# Fitting a nanobody to a patch of leucines and glutamates

A surface that mixes exposed leucines with glutamates poses an awkward chemical problem. Covering the leucines removes greasy side chains from water, but burying the neighboring carboxylates is costly unless they find new polar partners. That was the problem at this largely helical site on a DUF1801 domain-containing protein from Xanthocytophaga.

The target sequence was: MTVLDYIYEQPKELQPILLTLRHLILDSSPQVQEHFDGVPFYTYHRLFCYLNITKTHVTLGMCQGRNLSNEQGILTGNGKQVKHIVVKSLQTIPTTGIREILQEALLVNELHEETKKRKKRQKHSQN

The starting nanobody was: DVQLVESGGGLVQPGGSLRLSCAASESISSNTWMAWYRQGPGEQRELVAVITGGGRARYADSVKGRFTISRDNAKNMVYLLMSNLRPEDTAVYYCNRYNKDPWGQGTQVTVSS

A script chose the mutations and applied them to the current lead, the best design up to that point. Every structure, and every verdict on whether binding rose, fell or held, came from computation rather than measurement. Residues were numbered sequentially along each chain, not by an antibody scheme.

In the starting model, the binder's Val50, Arg58 and Tyr98 gathered around target Leu107. In the CDR2 loop, Arg56 and Arg58 formed salt bridges with target Glu71 and Glu104, respectively. The framework also took part, with Leu47 against target Leu111 and Glu46 paired with target Arg118 and Arg121.

## R56Y + Y59G

With R56Y + Y59G, predicted binding was greatly reduced. Binder Arg56 had paired with target Glu71, whereas binder Tyr59 had only grazed target Leu111. The variant could not be placed reliably on the target. An aromatic ring at 56 may have fitted poorly, or glycine at 59 may have loosened the backbone.

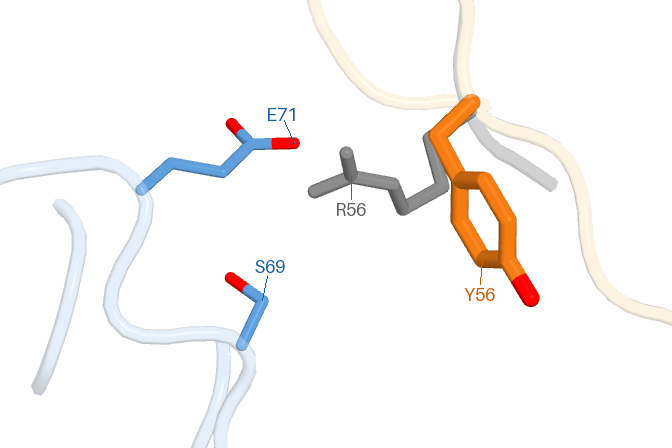
R56Y near target Ser69 and Glu71, with the variant laid onto the earlier pose, the old side chain gray, the new one orange and target residues blue. Dashes in these pictures mark polar contacts in a single prediction; the text follows the consensus of the predictions, so the two can differ.

## N31S + R58Y

N31S + R58Y left predicted binding essentially unchanged, and the starting design stayed. Binder position 31 made no lasting contact either way. Tyr58 lay against target Glu104 and Leu107 as arginine had, but traded the Glu104 salt bridge for a hydrogen bond and lost the bond to target Asn67's backbone. Tyrosine seemed a fair substitute.

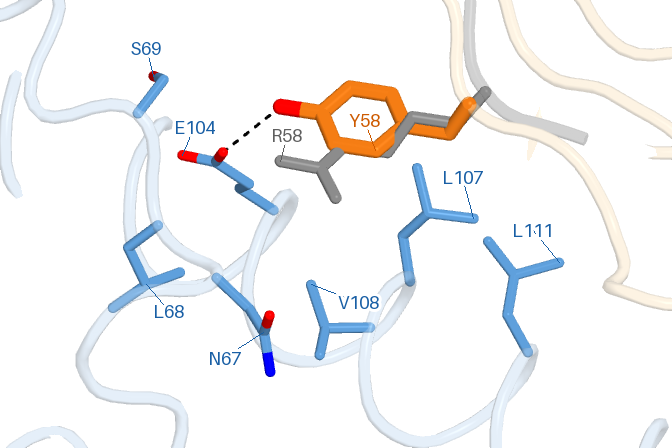
R58Y among target residues including Asn67, Glu104 and Leu107.

## R58Y + Y59M

The variant R58Y + Y59M was about level with the current lead by the score and was not kept. Binder Tyr58 again hydrogen-bonded to target Glu104 and covered Leu107. Methionine at 59 only skimmed target Leu111, like the tyrosine before it, suggesting that the ring there had contributed little directly.

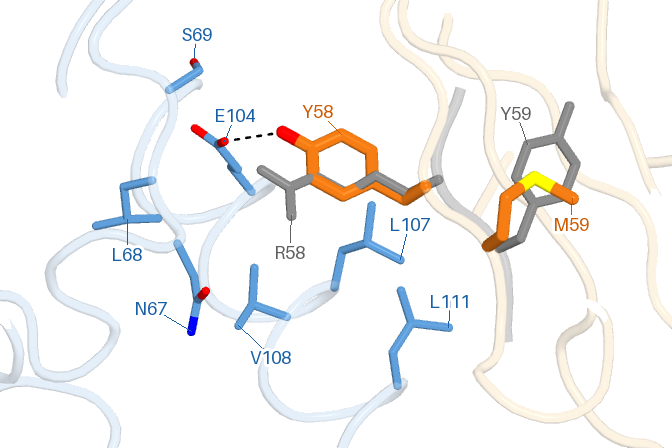
R58Y + Y59M beside target Glu104, Leu107 and Leu111.

## Y59R + Y98Q

Predicted binding hardly changed with Y59R + Y98Q, which was also set aside. Binder Tyr98 had rested on target Gln103, Leu106 and Leu107 and hydrogen-bonded to Glu110; glutamine merely brushed target Ser28 and Gln31. Position 59 remained peripheral. The nanobody shifted, however, bringing its Asn31 against target Arg99 and Gln103, which may have offset the loss.

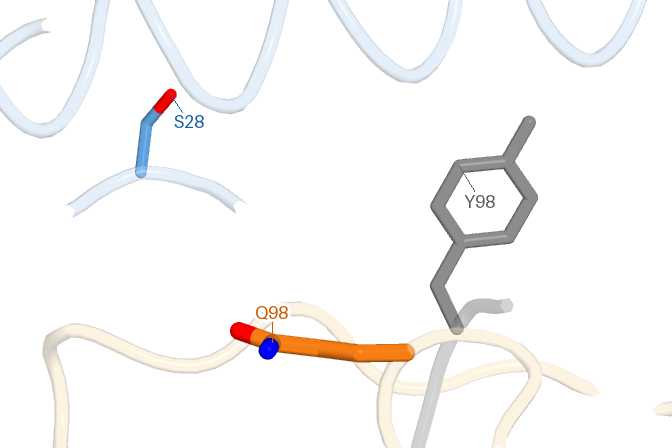
Y98Q near target Ser28, with the old binder laid onto the new pose.

## R56Y + R58L

R56Y + R58L was expected to hurt badly. It removed the binder arginines that had paired with target Glu71 and Glu104, and no dependable arrangement emerged. Leucine could offer Glu104 neither a charge nor a hydrogen bond, although tyrosine at 56 was an equally plausible culprit.

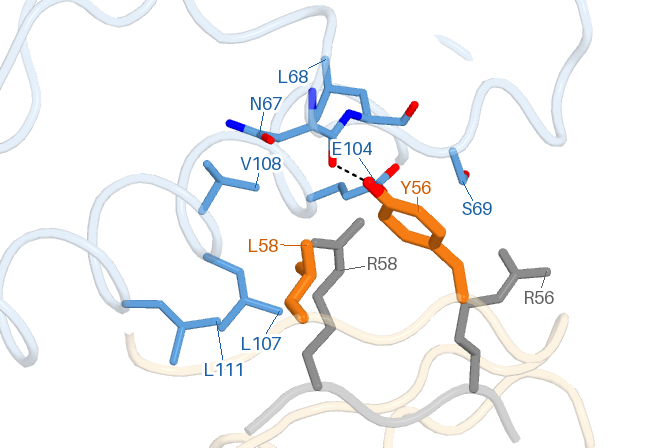
R56Y + R58L near target Asn67, Ser69, Glu104 and Leu107.

## R56L + N99I

Predicted binding was much weaker for R56L + N99I. Binder Arg56 had bridged to target Glu71, and binder Asn99 had hydrogen-bonded to the backbone of target Ser28. Putting hydrocarbon at both polar contacts may have left those partners unsatisfied, but the model was too uncertain to show where the new side chains went.

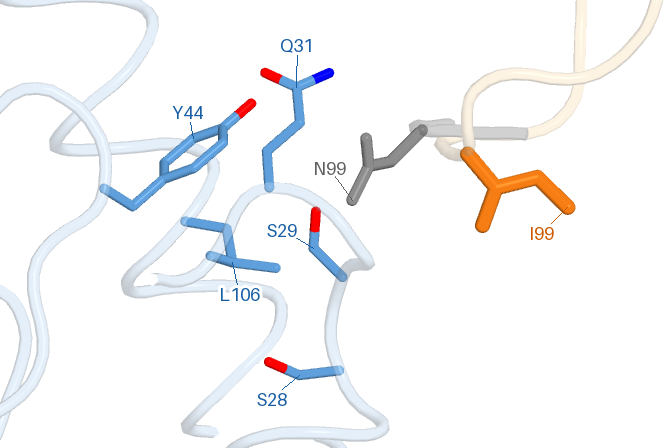
N99I with target Ser28, Ser29, Tyr44 and Leu106.

## V50I + R58Y

V50I + R58Y proved far inferior by the score, and its placement was unreliable. Binder Val50 had sat against target Leu107, which Arg58 also touched. Since tyrosine at 58 had been tolerated in other pairs, suspicion fell on isoleucine, whose extra carbon may have crowded a snug contact.

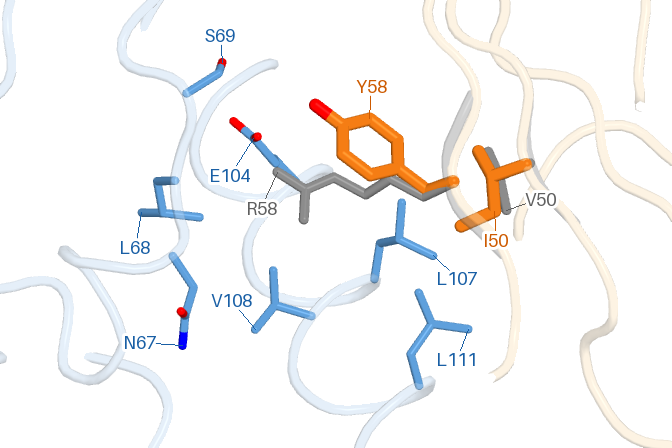
V50I + R58Y laid onto the earlier pose, near target Glu104, Leu107 and Leu111.

## G54R + A57L

G54R + A57L improved predicted binding and became the current lead. Neither CDR2 position had steadily touched the target before. Arg54 now lay along target Glu71 and formed a salt bridge with Glu100, while binder Leu57 still made no lasting contact. Reaching another carboxylate was the likelier explanation, although the mutations were not tested separately.

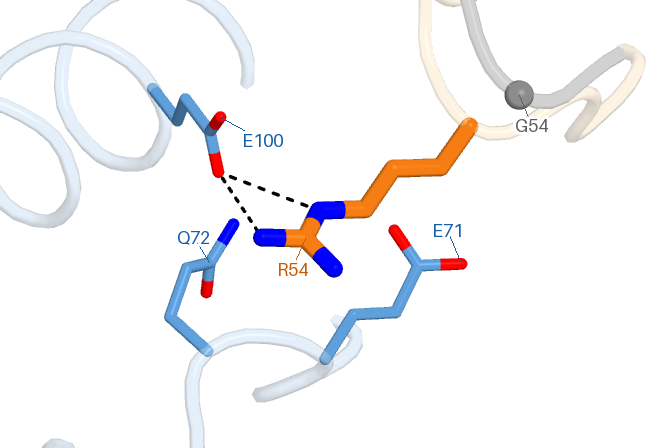
G54R with target Glu71, Gln72 and Glu100.

## R54K + R58I

Against this new lead, R54K + R58I reduced predicted binding. Binder Lys54 kept the positive charge but lost the bridge to target Glu100, perhaps for lack of reach. Binder Ile58 retained contact with target Leu107 while giving up the polar links to Asn67 and Glu104. The binder's Arg56 switched from target Glu71 to Glu104, apparently without making up the difference.

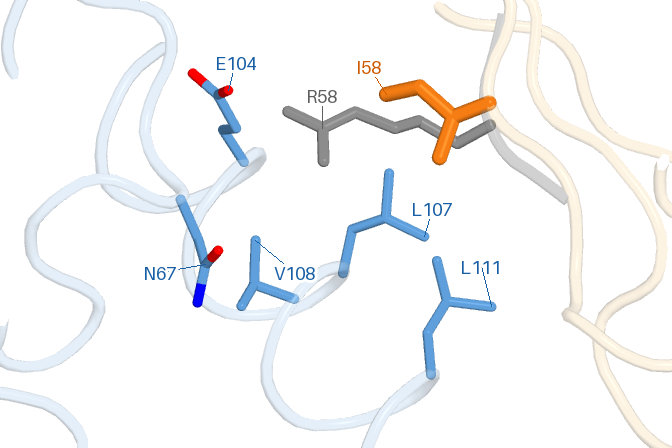
R58I beside target Asn67, Glu104 and Leu107.

## V50I + R58Y on the Arg54 background

Applied to the current lead, V50I + R58Y again gave much weaker predicted binding. This time the model was interpretable: binder Ile50 still touched target Leu107, and binder Tyr58 hydrogen-bonded to target Glu104 and reached Leu107 and Leu111. Arginine's salt bridge and backbone bond were gone, but that loss had been tolerated earlier. The contacts did not explain so large a drop.

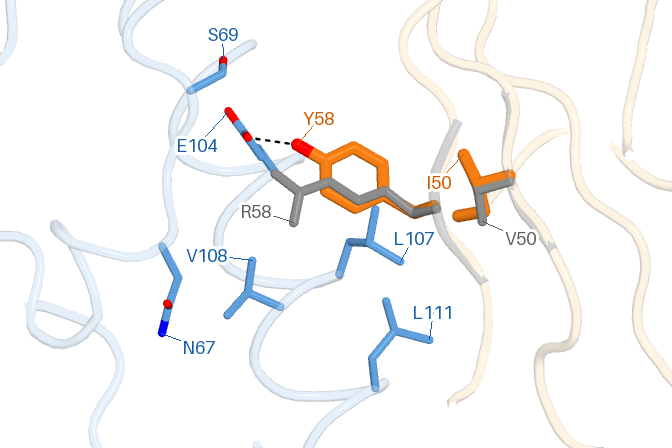
V50I + R58Y with target Glu104, Leu107, Val108 and Leu111.

## S29P + N99R

S29P + N99R was superior by the score and was carried forward. Binder Asn99, in CDR3, had by now only brushed the target. Arginine there hydrogen-bonded to target Ser29 and Tyr44, leaned on Leu106 and formed a salt bridge with Glu110. Its long stem and charged tip plausibly suited this mixed surface. The binder's own position 29 made no steady contact, though proline could have helped by stiffening CDR1.

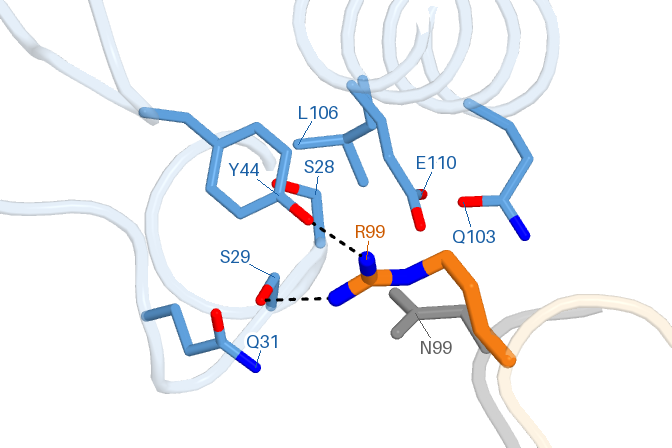
N99R among target Ser29, Tyr44, Leu106 and Glu110.

## R54Q + R58K

Predicted binding was sharply reduced by R54Q + R58K. Binder Gln54 stayed against target Glu71 but, being neutral, lost the salt bridge to Glu100. Binder Lys58 preserved the bridge to target Glu104 and the contact with Leu107, yet dropped the bond to Asn67's backbone. Tyrosine had shed that bond at little apparent cost, which pointed tentatively to position 54.

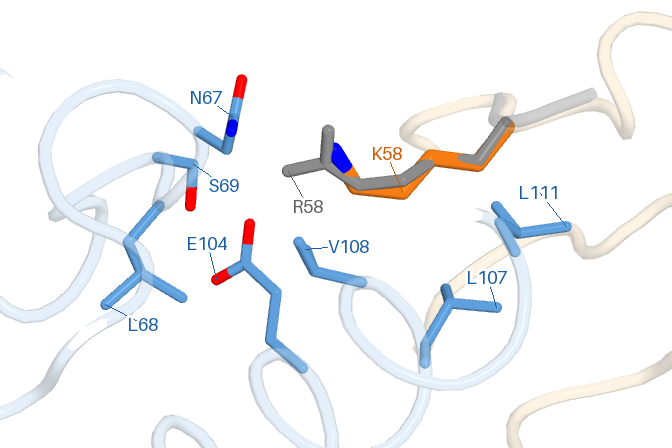
R58K near target Asn67, Glu104 and Leu107.

## Y59F + Y98L

Y59F + Y98L was expected to hurt severely, and no trustworthy complex was obtained. Binder Tyr98 had covered target Gln103 and Leu107, with hydrogen bonds to Glu110 and the Leu107 backbone. Leucine lacked both ring and hydroxyl, which seemed more serious than the small change at peripheral position 59. Glutamine had been tolerated at 98, but in an earlier background and with a shifted pose.

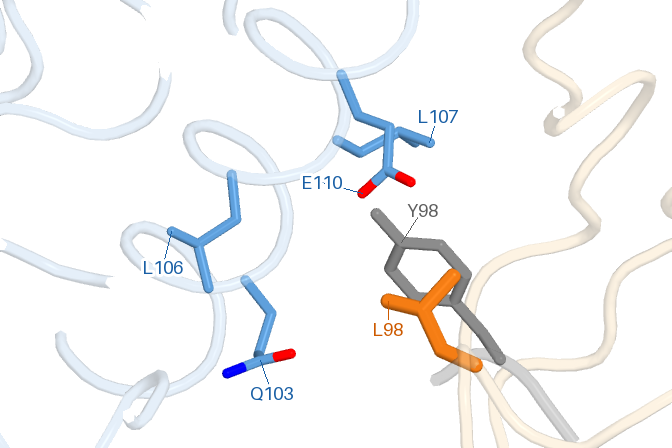
Y98L with target Gln103, Leu106, Leu107 and Glu110.

## R56G + R58Y

With R56G + R58Y, predicted binding was stronger, and this variant became the current lead. The binder gave up its salt bridges to target Glu71 and Glu104. In exchange, Tyr58 nestled among target Leu68, Glu104, Leu107 and Val108, hydrogen-bonding to Glu104 and the Ser69 backbone. Binder Thr52 also came against target Glu104.

With arginine at 56, tyrosine had never made such extensive contacts. Glycine may therefore have supplied the room or flexibility for the ring to settle in, something a bulky replacement at 56 would be unlikely to offer.

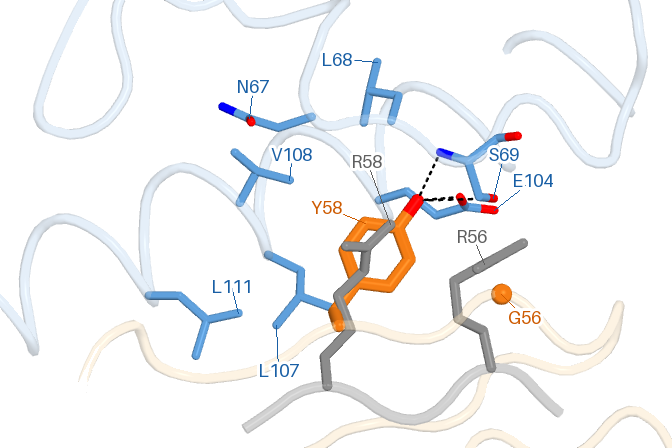
R56G + R58Y with target Leu68, Ser69, Glu104, Leu107 and Val108.

## V50H + Y98W

The score placed V50H + Y98W far below the current lead. Binder Val50 and Tyr98 had both rested on target Leu107, and the tyrosine had hydrogen-bonded to target Glu110. Enlarging both side chains may have overcrowded that leucine, though the variant's position was too uncertain to confirm it.

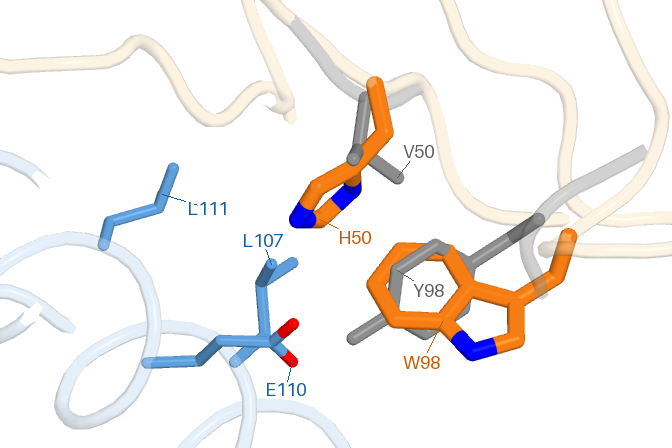
V50H + Y98W laid onto the earlier pose, beside target Leu107, Glu110 and Leu111.

## T52G + Y58V

T52G + Y58V greatly reduced predicted binding and yielded no convincing fit. Glycine removed the binder side chain at 52 that had touched target Glu104. Valine at 58 was probably too short to span target Leu68, Leu107 and Val108, and it had no hydroxyl to replace tyrosine's hydrogen bonds.

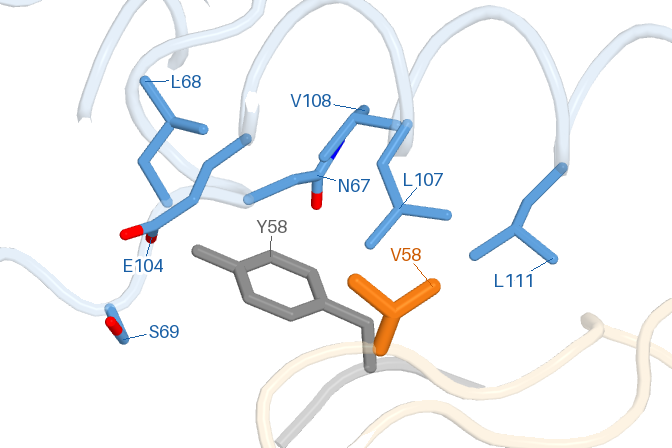
Y58V laid onto the earlier pose, near target Leu68, Glu104 and Val108.

## T52R + R54L

Much weaker predicted binding followed T52R + R54L. Binder Arg54 had stretched across target Glu71, Gln72 and Glu100, and leucine could not reproduce its salt bridge. Arginine at 52 added a positive charge near target Glu104, but may have been too large for threonine's place. Without a reliable model, either explanation remained open.

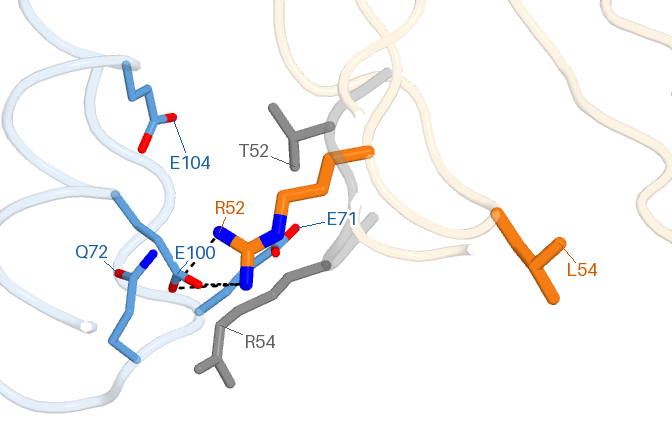
T52R + R54L with target Glu71, Gln72, Glu100 and Glu104.

## T52S + Y58S

T52S + Y58S was far inferior by the score, and the nanobody found no well-defined position. Both binder side chains kept a hydroxyl, but serine at 58 lacked the ring that had covered target Leu68, Leu107 and Val108. It probably also fell short of target Ser69 and Glu104, while serine at 52 offered less surface than threonine.

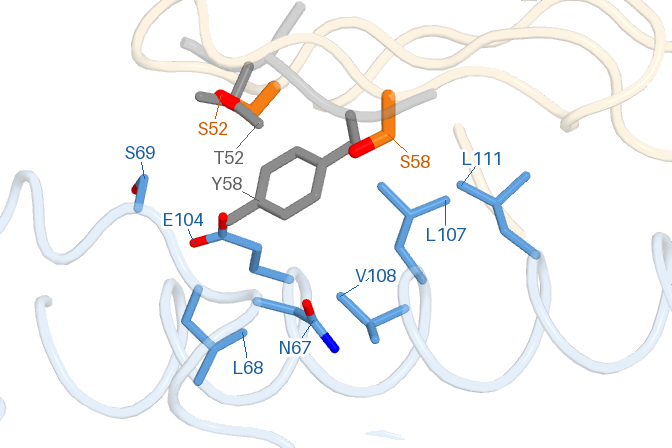
T52S + Y58S near target Leu68, Ser69, Glu104 and Leu107.

## R54Y + Y58L

For R54Y + Y58L, predicted binding was greatly reduced. Binder Tyr54 hydrogen-bonded to target Glu104 and the Glu100 backbone, but the salt bridge was gone. Binder Leu58 still touched target Glu104 and Leu107 while losing Leu68, Val108 and tyrosine's hydrogen bonds. The new interactions at 54 apparently could not repay the combined losses.

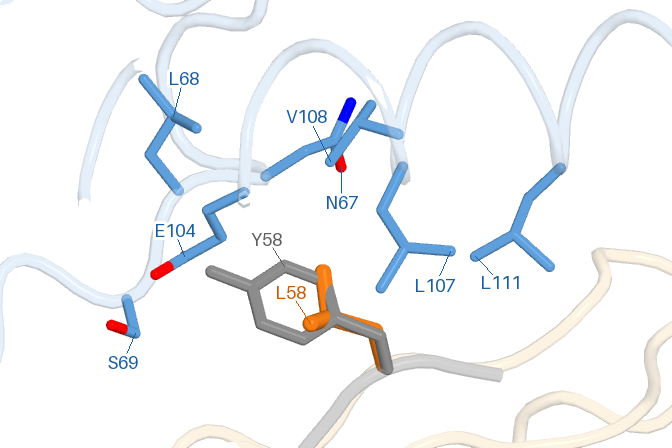
Y58L with target Leu68, Glu104, Leu107 and Val108.

## S29P + G54R + R56G + A57L + R58Y + N99R

The best design overall combined G54R + A57L, S29P + N99R and R56G + R58Y. Its predicted binding was far stronger than that of the starting nanobody, and its interface was modelled with confidence.

Its sequence was: DVQLVESGGGLVQPGGSLRLSCAASESIPSNTWMAWYRQGPGEQRELVAVITGRGGLYYADSVKGRFTISRDNAKNMVYLLMSNLRPEDTAVYYCNRYRKDPWGQGTQVTVSS

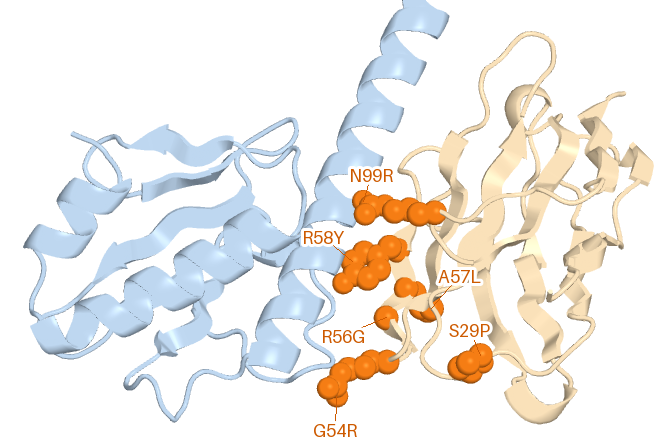
The whole final complex, with the target pale blue, the binder pale orange and side chains that differ from the start as orange spheres.

## What this target wanted from a binder

The predictions favored close-fitting cover for the target's leucines, with polar partners for the surrounding glutamates. At the center, binder Val50, Tyr58 and Tyr98 met target Leu107, and the tyrosines also hydrogen-bonded to target Glu104 and Glu110. Tyr58 fared best with glycine at 56. At the edges, the favored designs used arginines at 54 and 99 to reach target Glu100 and Glu110. Binder Trp33 and Thr52 lay against target Glu104, while framework Leu47, Asp61, Glu46 and Glu43 met target Leu111, Thr115, Arg118 and Arg121, respectively.

The predictions disfavored variants with larger residues at binder position 50, tyrosine or leucine at 56, aliphatic or small residues at 58, leucine or tryptophan at 98, or replacements for Thr52 or Arg54. Because mutations came in pairs, these warnings applied most firmly to the combinations tried. Positive charge alone was a poor guide: the preferred design carried arginine where it could reach a carboxylate at the rim, and tyrosine where leucine and glutamate lay side by side.